# Mutations in an antibody Fv designed against antibiotic biosynthesis monooxygenase

The target was antibiotic biosynthesis monooxygenase from Sphingomonadaceae.

Target sequence: MKIVIARAQVISDMREVFVGAAGACVAATRREPGCLAYDMYESLTEPGVFVAVEQWESEVAIDAHFLLPHTAAFLETAARCVTTPPLIEEYEASERRVR

Starting Fv: VH: QVQLVESGGGLVKPGGSLRLSCAASGFTISRHWMNWVRQAPGKGLEWVGRISRESGTITTDHAAPVKGRFAISRDDSENTLYLQMNSLKTEDTAVYYCTTKLRDYIFFLAIFRFVWGQGTMVTVSS VL: DIQMTQSPSSLSASVGDRVTITCRAGQSVGLMLNWYQQKPGKAPKLLIYAANKLQSGVPSRFSGSGSGTDFTLTISSLQREDFATYYCQQFYKPYSFGGGTKVEIK

Backbone model:
């Protein structure tokens, strides 16, 4: 199982544009084969800092996600909304437990 | 520049052994799945095997014809992939390529690069 | 192991012809399919990746289409340098390749 954490700083004037595009991307991504969980969050202490938290069955599911039109549409919009390139971290998880 | 260079090919008798090397530059091999692909003279391309990226557990997969005879490893300090070939057969005669898929980010754009070496020839003959 | 069935195995064509090559996967590979060109004595050259994306430096007469199990490589107007063997390759699971299509001068 793969975990992806992506962090970006959104330009304050672009927040509504970013949130709208992010919501559409979340809805579409949750329907993808191999997507176990996908959502985006804003930091409570750093306004405009957004974090995507993603869980995928495999690396190939992530690759497929990046090839889909809704992902491309979101990334194109997000590029206009951020101050710097996003920090993207990928983790291999051996086990998921629901407590 | 991203590059893969194979070496170590040559003539070997049936039953013999040979170790191929694949030197990488422009990226770190331990961060990617690395593959071996071969092509017999006048034939198509055939996947041989792969080694997983570094993630605590390292796994390898091999095509059925080479399973148990070939072993894939890497040396992270030398940024080099290896294919150990044992119990060689005449049907193992081929050009051997190393290849990988890189998922990279240019700003927000995710791009895939498919990198191939030039190949090294292995001839298994009496 | 995903079987890749490529057709035709060979074809003859003239400069300027439209050429179409097909590839069928034994199970869905989504968009995870590449097309390669290979000339004798050379490593495979990537033409199309992810079903329909043109590799940098490849002429626009090359195009790819399809998804899931059925894929097509099209050369809109064949040139002298396009006489070669073409392979499809899936990268959804451990790699597998089509049998190749040799394009020859008529």
């Amino acid at each position: 199982m793969k975990i992806v954490i992506a962090r970006a700083q959104v330009i304050s004037d672009m927040r509504e544009v970013f949130v709208g595009a992010a919501g559409a991307c979340v809805a579409a991504t949750r329907r993808e084969p191999g997507c176990l969980a996908y959502d985006m969050y804003e930091s409570l202490t750093e306004p405009g800092v957004f974090v995507a938290v993603e869980q995928w069955e495999s690396e190939v599911a992530i690759d497929a996600h990046f090839l889909l039109p809704h992902t491309a549409a979101f990334l194109e919009t997000a590029a206009r909304c951020v101050t710097t390139p996003p920090l993207i971290e990928e983790y291999e998880a051996s086990e998921r437990r629901v407590r | 520049q991203v590059q893969l260079v194979e070496s170590g090919g040559g003539l070997v008798k049936p039953g013999g052994s040979l170790r191929l090397s694949c030197a990488a530059s422009g990226f770190t091999i331990s961060r990617h799945w690395m593959n071996w692909v071969r092509q017999a003279p006048g034939k198509g391309l055939e996947w041989v095997g792969r080694i997983s990226r570094e993630s605590g557990t390292i796994t390898t997969d091999h095509a059925a014809p080479v399973k148990g005879r070939f072993a894939i490893s890497r040396d992270d300090s030398e940024n080099t992939l290896y294919l150990q070939m044992n119990s060689l057969k005449t049907e193992d005669t081929a050009v051997y390529y190393c290849t990988t898929k890189l998922r990279d980010y240019i700003f927000f754009l995710a791009i895939f690069r498919f990198v191939w070496g030039q190949g090294t020839m292995v001839t298994v003959s009496s | 192991d995903i079987q890749m069935t490529q057709s035709p195995s060979s074809l003859s064509a003239s400069v300027g012809d439209r050429v179409t090559i097909t590839c069928r996967a034994g199970q869905s590979v989504g968009l995870m399919l590449n097309w390669y060109q290979q000339k004798p004595g050379k490593a495979p050259k990537l033409l199309i990746y992810a079903a329909n994306k043109l590799q940098s430096g490849v002429p626009s007469r090359f195009s790819g289409s399809g998804s899931g199990t059925d894929f097509t490589l099209t050369i809109s107007s064949l040139q002298r340098e396009d006489f070669a063997t073409y392979y499809c390759q899936q990268f959804y699971k451990p790699y597998s390749f089509g049998g190749g299509t040799k394009v020859e001068i008529k």

All structures and mutational effects described here were inferred from computational predictions rather than measured.

## Round 1: H:Phe112 to Thr and L:Tyr92 to His

Mutating H:Phe112 to Thr and L:Tyr92 to His gave far looser predicted binding than the starting design. (H: and L: mark the heavy and light chains, each numbered sequentially; target residues have no prefix.) H:Phe112, in CDR-H3, had rested against the helical residues Asp63 and Leu67, and L:Tyr92, in CDR-L3, against nearby Val60. The variant could not be placed reliably on the target, so its contacts were unknown. Smaller, more polar side chains may have covered this helix poorly. The starting design remained the incumbent.

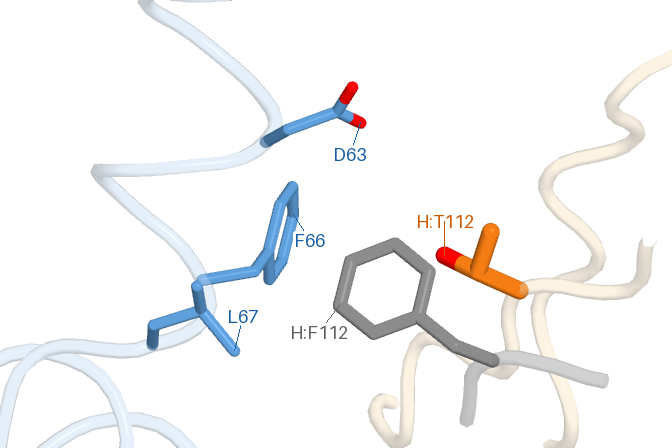
H:Phe112 to Thr beside Asp63, Phe66 and Leu67, with the old side chain gray, the new one orange and target residues blue. Dashes in these pictures mark polar contacts in a single prediction; only those that persist from model to model count as bonds in the text.

## Round 2: H:Tyr105 to Phe

Following mutation of H:Tyr105 to Phe, predicted binding was essentially unchanged. Either ring at this CDR-H3 position lay against helical Phe66 and the strand residue Ile88, suggesting that the hydroxyl contributed little at this stage. The incumbent kept its tyrosine.

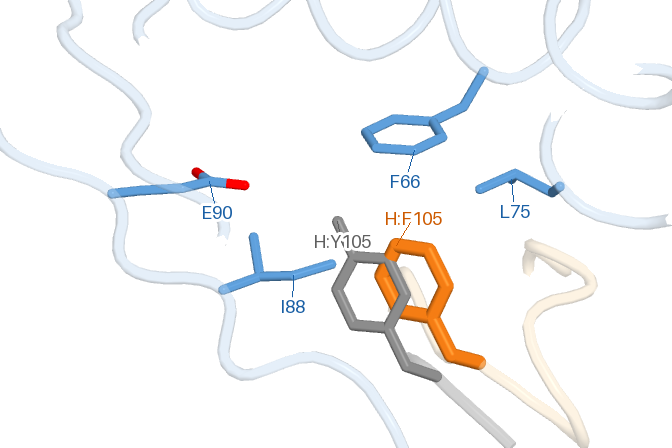
H:Tyr105 to Phe, with target residues Phe66, Leu75, Ile88 and Glu90.

## Round 3: H:His32 to Tyr and L:Met32 to Phe

Applied to the incumbent, H:His32 to Tyr and L:Met32 to Phe were predicted to disfavor binding. Neither side chain at H:32, in CDR-H1, touched the target consistently. In CDR-L1, L:Phe32 kept the methionine's contacts with Val60, Asp63 and Ala64 and added Leu67. Further contacts appeared elsewhere, including a salt bridge from H:Arg53 to Glu92. These gains did not explain the decline, and the pair was discarded.

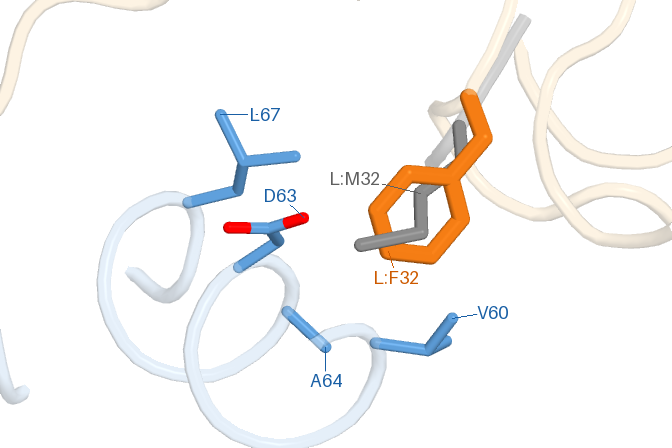
L:Met32 to Phe, with target residues Val60, Asp63, Ala64 and Leu67.

## Round 4: H:Phe107 to Arg and L:Ala50 to Pro

Predicted affinity was compromised by H:Phe107 to Arg with L:Ala50 to Pro. H:Phe107, in CDR-H3, had covered Ala79 and Pro85, while L:Ala50, in CDR-L2, had met Leu67. No dependable binding geometry emerged for the variant. A charge on a nonpolar patch could have been responsible, as could proline's constraint on the loop backbone. Neither mutation was kept.

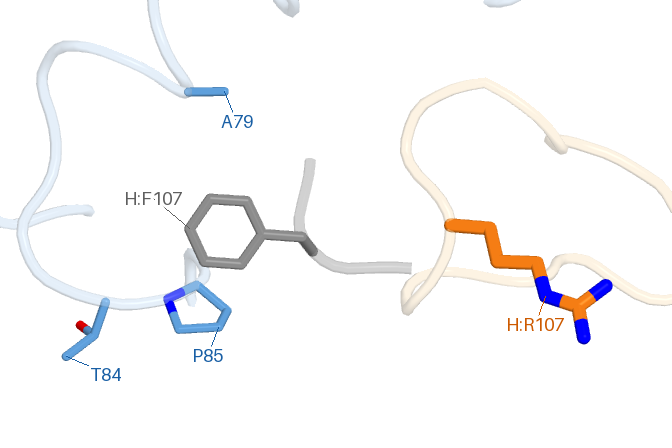
H:Phe107 to Arg, superimposed on the earlier design's pose, with target residues Ala79, Thr84 and Pro85.

## Round 5: H:Arg103 to Asn and L:Tyr92 to Met

When H:Arg103 to Asn and L:Tyr92 to Met were modeled, the stability of the complex was largely unaffected. H:Arg103, in CDR-H3, had formed salt bridges with Asp63 and Glu90 and leaned on Phe66, whereas asparagine offered only a hydrogen bond to Asp63. L:Met92 merely grazed Val60, and H:Phe108 lost contact with Ala78. Why this thinner interface fared about as well was unclear. The incumbent stood.

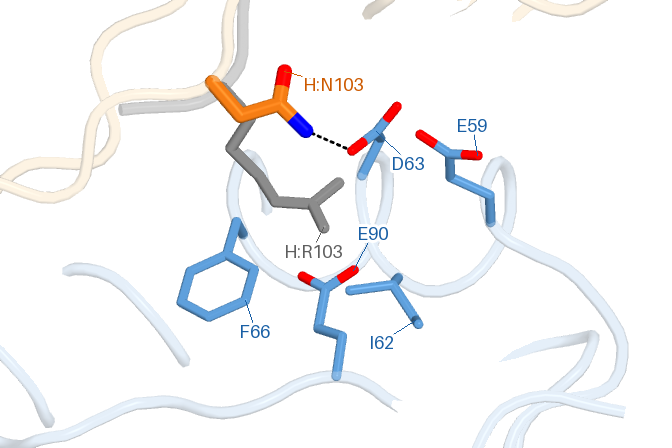
H:Arg103 to Asn, with target residues Glu59, Asp63, Phe66 and Glu90.

## Round 6: H:Arg53 to Leu and L:Leu31 to Lys

Introducing H:Arg53 to Leu and L:Leu31 to Lys tightened predicted binding. H:Arg53, in CDR-H2, had sat near the similarly charged Lys2; leucine instead packed against the strand residue Glu92. Nearby, H:Ser55 traded its packing on Glu92 for a backbone hydrogen bond to it and also bonded to the backbone of Met1. H:Lys101 gained a salt bridge to Glu59. In CDR-L1, L:Lys31 retained little of the leucine's contact with Leu67. Relief of charge repulsion was a plausible explanation, although the mutations were not tested separately. The variant became the incumbent.

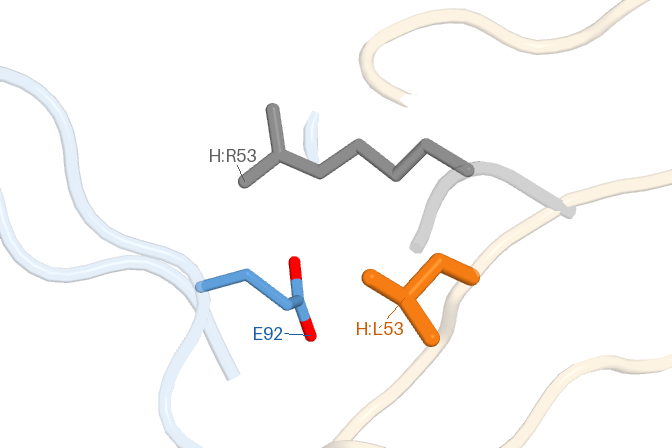
H:Arg53 to Leu beside target Glu92, with the old binder superimposed on the new pose.

## Round 7: H:Ser55 to Asp and H:Ala110 to Val

Following H:Ser55 to Asp and H:Ala110 to Val, the complex showed improved predicted binding. H:Asp55 preserved the hydrogen bonds to Met1 and Glu92, though it lost serine's contact with Ser94 and brought a negative charge close to Glu92. In CDR-H3, H:Val110 met Phe66 as alanine had, and elsewhere H:Trp33 gained packing against Glu59. Valine may have covered the aromatic ring more fully, but its share of the gain was not isolated. Both mutations were carried forward.

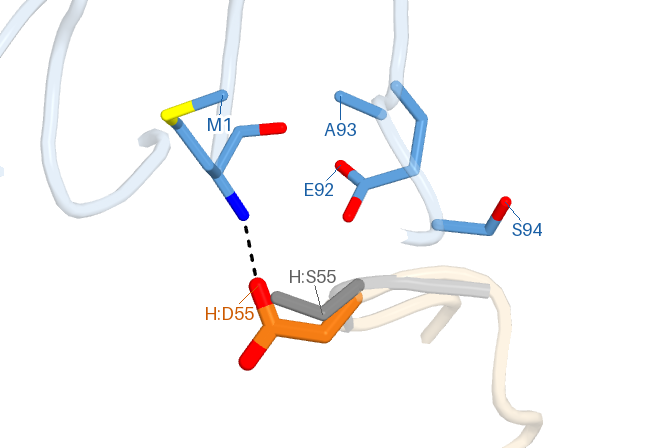
H:Ser55 to Asp, with target residues Met1, Glu92, Ala93 and Ser94.

## Round 8: L:Phe91 to Trp

Applied alone to the incumbent, L:Phe91 to Trp favored predicted binding. Phenylalanine at this CDR-L3 position had made no persistent contact, whereas tryptophan reached Asp63 and Leu67. The larger indole probably closed a gap between the light chain and the helix. It was retained.

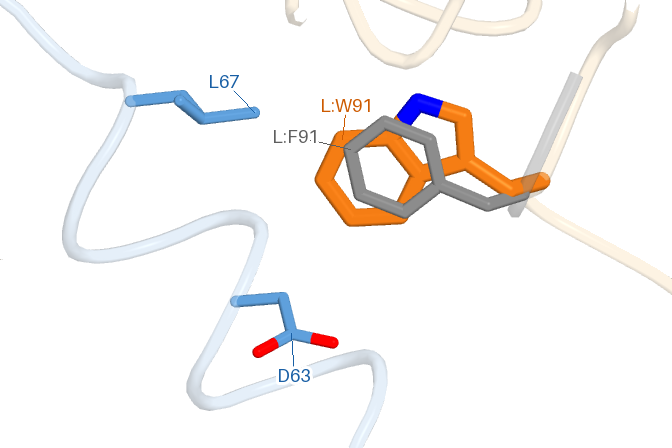
L:Phe91 to Trp, with target residues Asp63 and Leu67.

## Round 9: H:Phe108 to Leu and L:Met32 to Ser

Computed affinity was severely compromised by H:Phe108 to Leu with L:Met32 to Ser. H:Phe108, in CDR-H3, had occupied a hydrophobic patch formed by helical Leu75, Ala78 and Ala79 and loop residues Val82 and Pro86. Leucine no longer reached Leu75 or Val82. L:Met32 had spanned Val60, Asp63, Ala64 and Leu67, but serine only brushed Leu67. The backbone hydrogen bond from H:Gly56 to Glu92 also disappeared. Shrinking both side chains likely sacrificed too much buried nonpolar surface, and the pair was rejected.

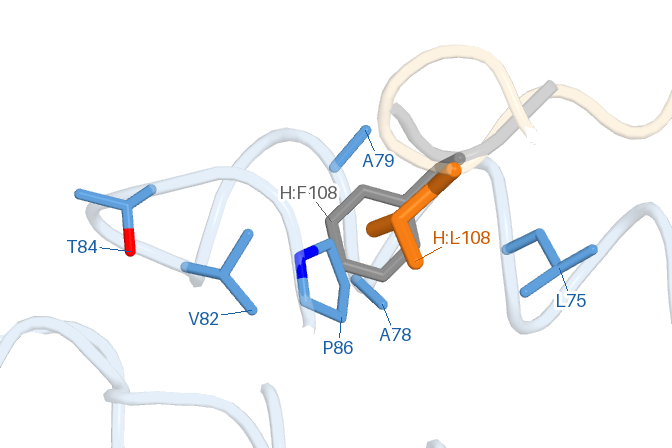
H:Phe108 to Leu, with target residues Leu75, Ala78, Ala79, Val82 and Pro86.

## Round 10: H:Trp33 to Gly and L:Met32 to Phe

When H:Trp33 to Gly and L:Met32 to Phe were modeled, the complex was about as stable as before. Glycine gave up the CDR-H1 tryptophan's contacts with Glu59 and Val60. L:Phe32 still covered Val60, Asp63 and Ala64, but both this position and L:Trp91 lost Leu67. Either the heavy-chain tryptophan was dispensable or the two mutations offset each other. The incumbent was unchanged.

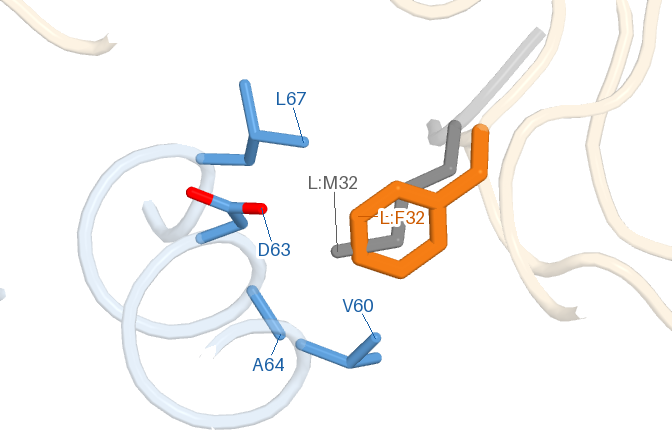
L:Met32 to Phe beside Val60, Asp63, Ala64 and Leu67 of the target.

## Round 11: H:Arg103 to Gln and L:Tyr92 to Ile

Introducing H:Arg103 to Gln and L:Tyr92 to Ile greatly loosened predicted binding. By now H:Arg103 formed salt bridges with Glu59, Asp63 and Glu90 and lay against Ile62 and Phe66. Neutral glutamine managed only a hydrogen bond to Glu59. L:Ile92 scarcely reached Val60, and H:Trp33, H:Phe112 and L:Met32 each lost some packing. Removing a cation from an acidic cluster could have been costly, but asparagine had been tolerated in round 5, so the isoleucine or the altered background may also have mattered. Both mutations were dropped.

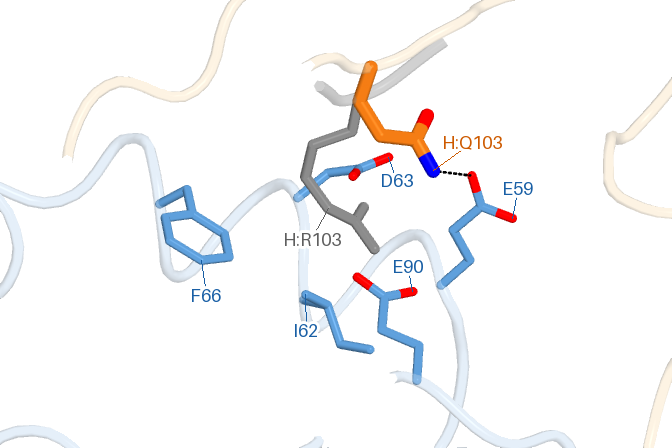
H:Arg103 to Gln, with target residues Glu59, Ile62, Asp63, Phe66 and Glu90.

## Round 12: H:Trp33 to Gly and H:Asp104 to Ile

Following H:Trp33 to Gly and H:Asp104 to Ile, predicted binding improved. Glycine again abandoned Glu59 and Val60, and neither side chain at H:104, in CDR-H3, engaged the target steadily, so direct contacts did not account for the gain. Removing a negative charge from a loop facing an acidic surface may have helped, or the loop's conformational preferences may have shifted. The pair entered the incumbent together.

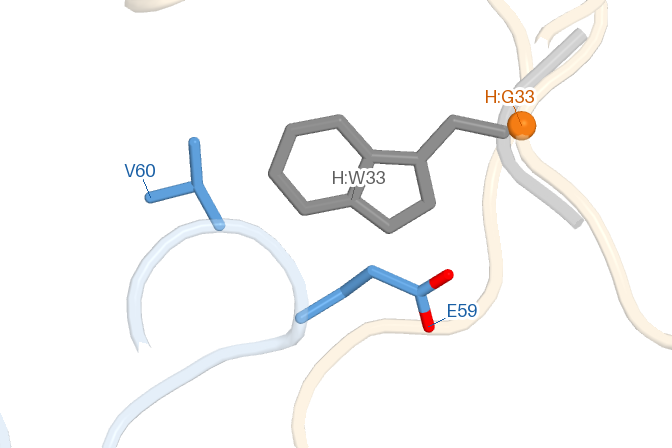
H:Trp33 to Gly, with target residues Glu59 and Val60.

## Round 13: H:Phe112 to Gln

On its own, H:Phe112 to Gln was predicted to disfavor binding. Glutamine replaced the ring's packing on Asp63 and Leu67 with a hydrogen bond to Asp63, and H:Lys101 also lost its packing there. A polar bond apparently could not replace a broad aromatic face against the helix, consistent with round 1. Phenylalanine stayed.

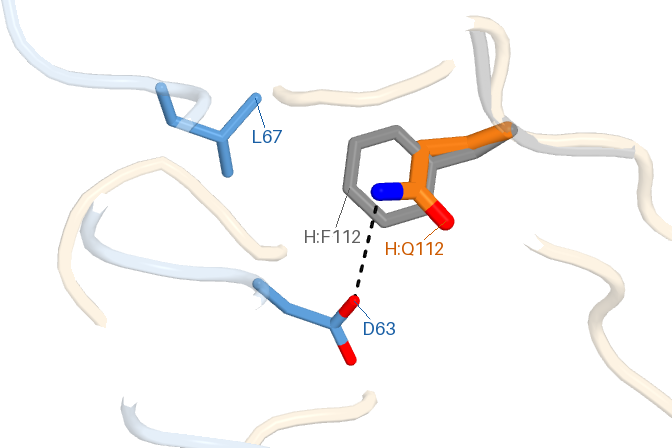
H:Phe112 to Gln, with target residues Asp63 and Leu67.

## Round 14: H:Tyr105 to His and L:Tyr92 to Trp

Expected affinity was practically unaltered by H:Tyr105 to His with L:Tyr92 to Trp. Histidine still met Phe66 but lost Ile88 and the hydrogen bond that tyrosine by then made to Glu90. L:Trp92 extended from Val60 onto Ala61. This added coverage may have balanced the losses, which included the salt bridge from H:Lys101 to Glu59. The variant was not adopted.

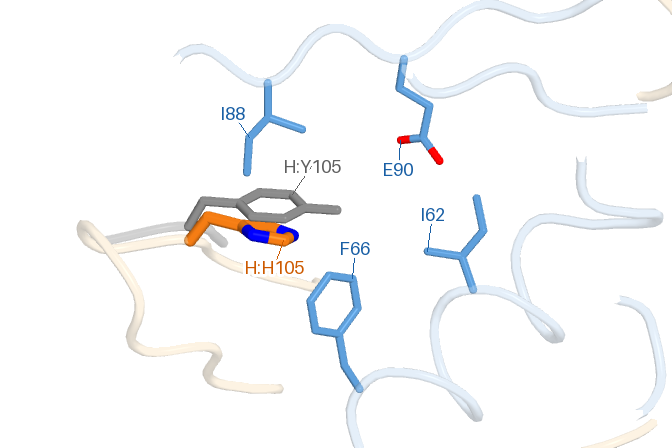
H:Tyr105 to His, with target residues Ile62, Phe66, Ile88 and Glu90.

## Round 15: H:Leu53 to Met and H:Phe112 to Tyr

Modeling H:Leu53 to Met and H:Phe112 to Tyr left the stability of the complex much the same. Methionine rested on Glu92 as leucine had. H:Tyr112 kept a ring against Asp63 and added a hydrogen bond to it but lost Leu67, while H:Lys101 lost its bridge to Glu59. These conservative mutations seemed to make a roughly even exchange, and the incumbent held.

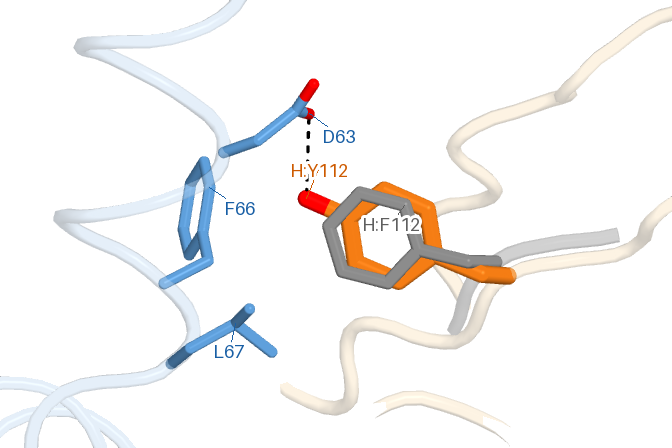
H:Phe112 to Tyr, with target residues Asp63, Phe66 and Leu67.

## Round 16: H:Arg103 to Tyr and L:Tyr92 to Ile

Introducing H:Arg103 to Tyr and L:Tyr92 to Ile gave much looser predicted binding. H:Tyr103 touched Phe66 and hydrogen-bonded to Asp63 but could not reproduce arginine's salt bridges. L:Ile92 lost Val60, and H:Tyr105 disengaged from Phe66 and Glu90. As in round 11, the lost charge could not be separated from the β-branched isoleucine as a cause. The pair was rejected.

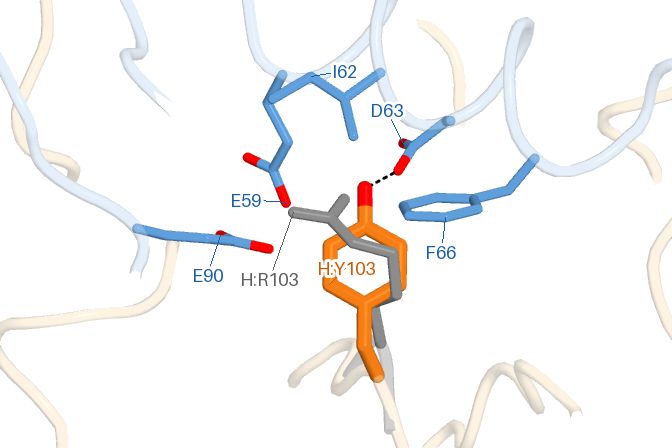
H:Arg103 to Tyr, with target residues Glu59, Ile62, Asp63, Phe66 and Glu90.

## The final design and the target's preferences

The best design was the incumbent from round 12, predicted to bind far better than the start through a confidently modeled interface. It carried H:Trp33 to Gly, H:Arg53 to Leu, H:Ser55 to Asp, H:Asp104 to Ile, H:Ala110 to Val, L:Leu31 to Lys and L:Phe91 to Trp.

Final Fv: VH: QVQLVESGGGLVKPGGSLRLSCAASGFTISRHGMNWVRQAPGKGLEWVGRISLEDGTITTDHAAPVKGRFAISRDDSENTLYLQMNSLKTEDTAVYYCTTKLRIYIFFLVIFRFVWGQGTMVTVSS VL: DIQMTQSPSSLSASVGDRVTITCRAGQSVGKMLNWYQQKPGKAPKLLIYAANKLQSGVPSRFSGSGSGTDFTLTISSLQREDFATYYCQQWYKPYSFGGGTKVEIK

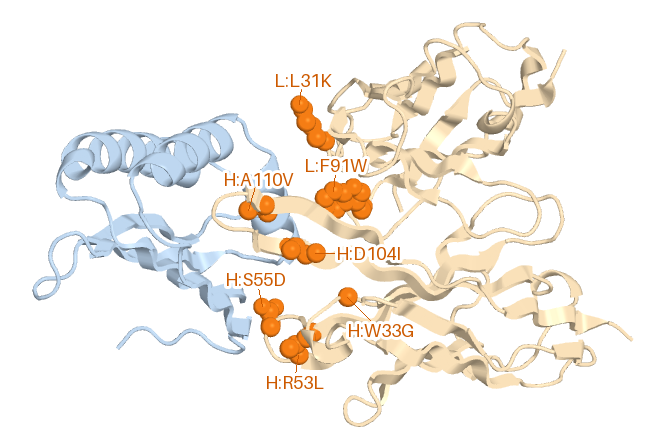
The whole final complex, with the target pale blue, the binder pale orange and side chains that differ from the start as orange spheres.

The predictions favored an interface led by CDR-H3. H:Lys101 and H:Arg103 supplied positive charge to Glu59 and Asp63, with the arginine also reaching Glu90. H:Tyr105 and H:Val110 covered Phe66, while H:Phe107 and H:Phe108 filled the nonpolar patch around Ala79 and Val82. At H:112, an aromatic ring was preferred against the helix.

In the light chain, the predictions favored bulky side chains along the helix from Val60 to Leu67: tryptophan at L:91, the only gain traced to a single mutation, methionine at L:32, and tyrosine at L:92, where tryptophan and methionine also appeared tolerable. In CDR-H2 they favored an uncharged, hydrophobic H:53, with H:Asp55 and H:Gly56 hydrogen-bonding to the strands at Met1 and Glu92.

The clearest thing to avoid was a polar, nonaromatic residue at H:112. Paired mutations argued, less specifically, against shrinking H:Phe108 and L:Met32, combining arginine at H:107 with proline at L:50, leaving a positive charge beside Lys2, and removing the charge at H:103 while placing isoleucine at L:92.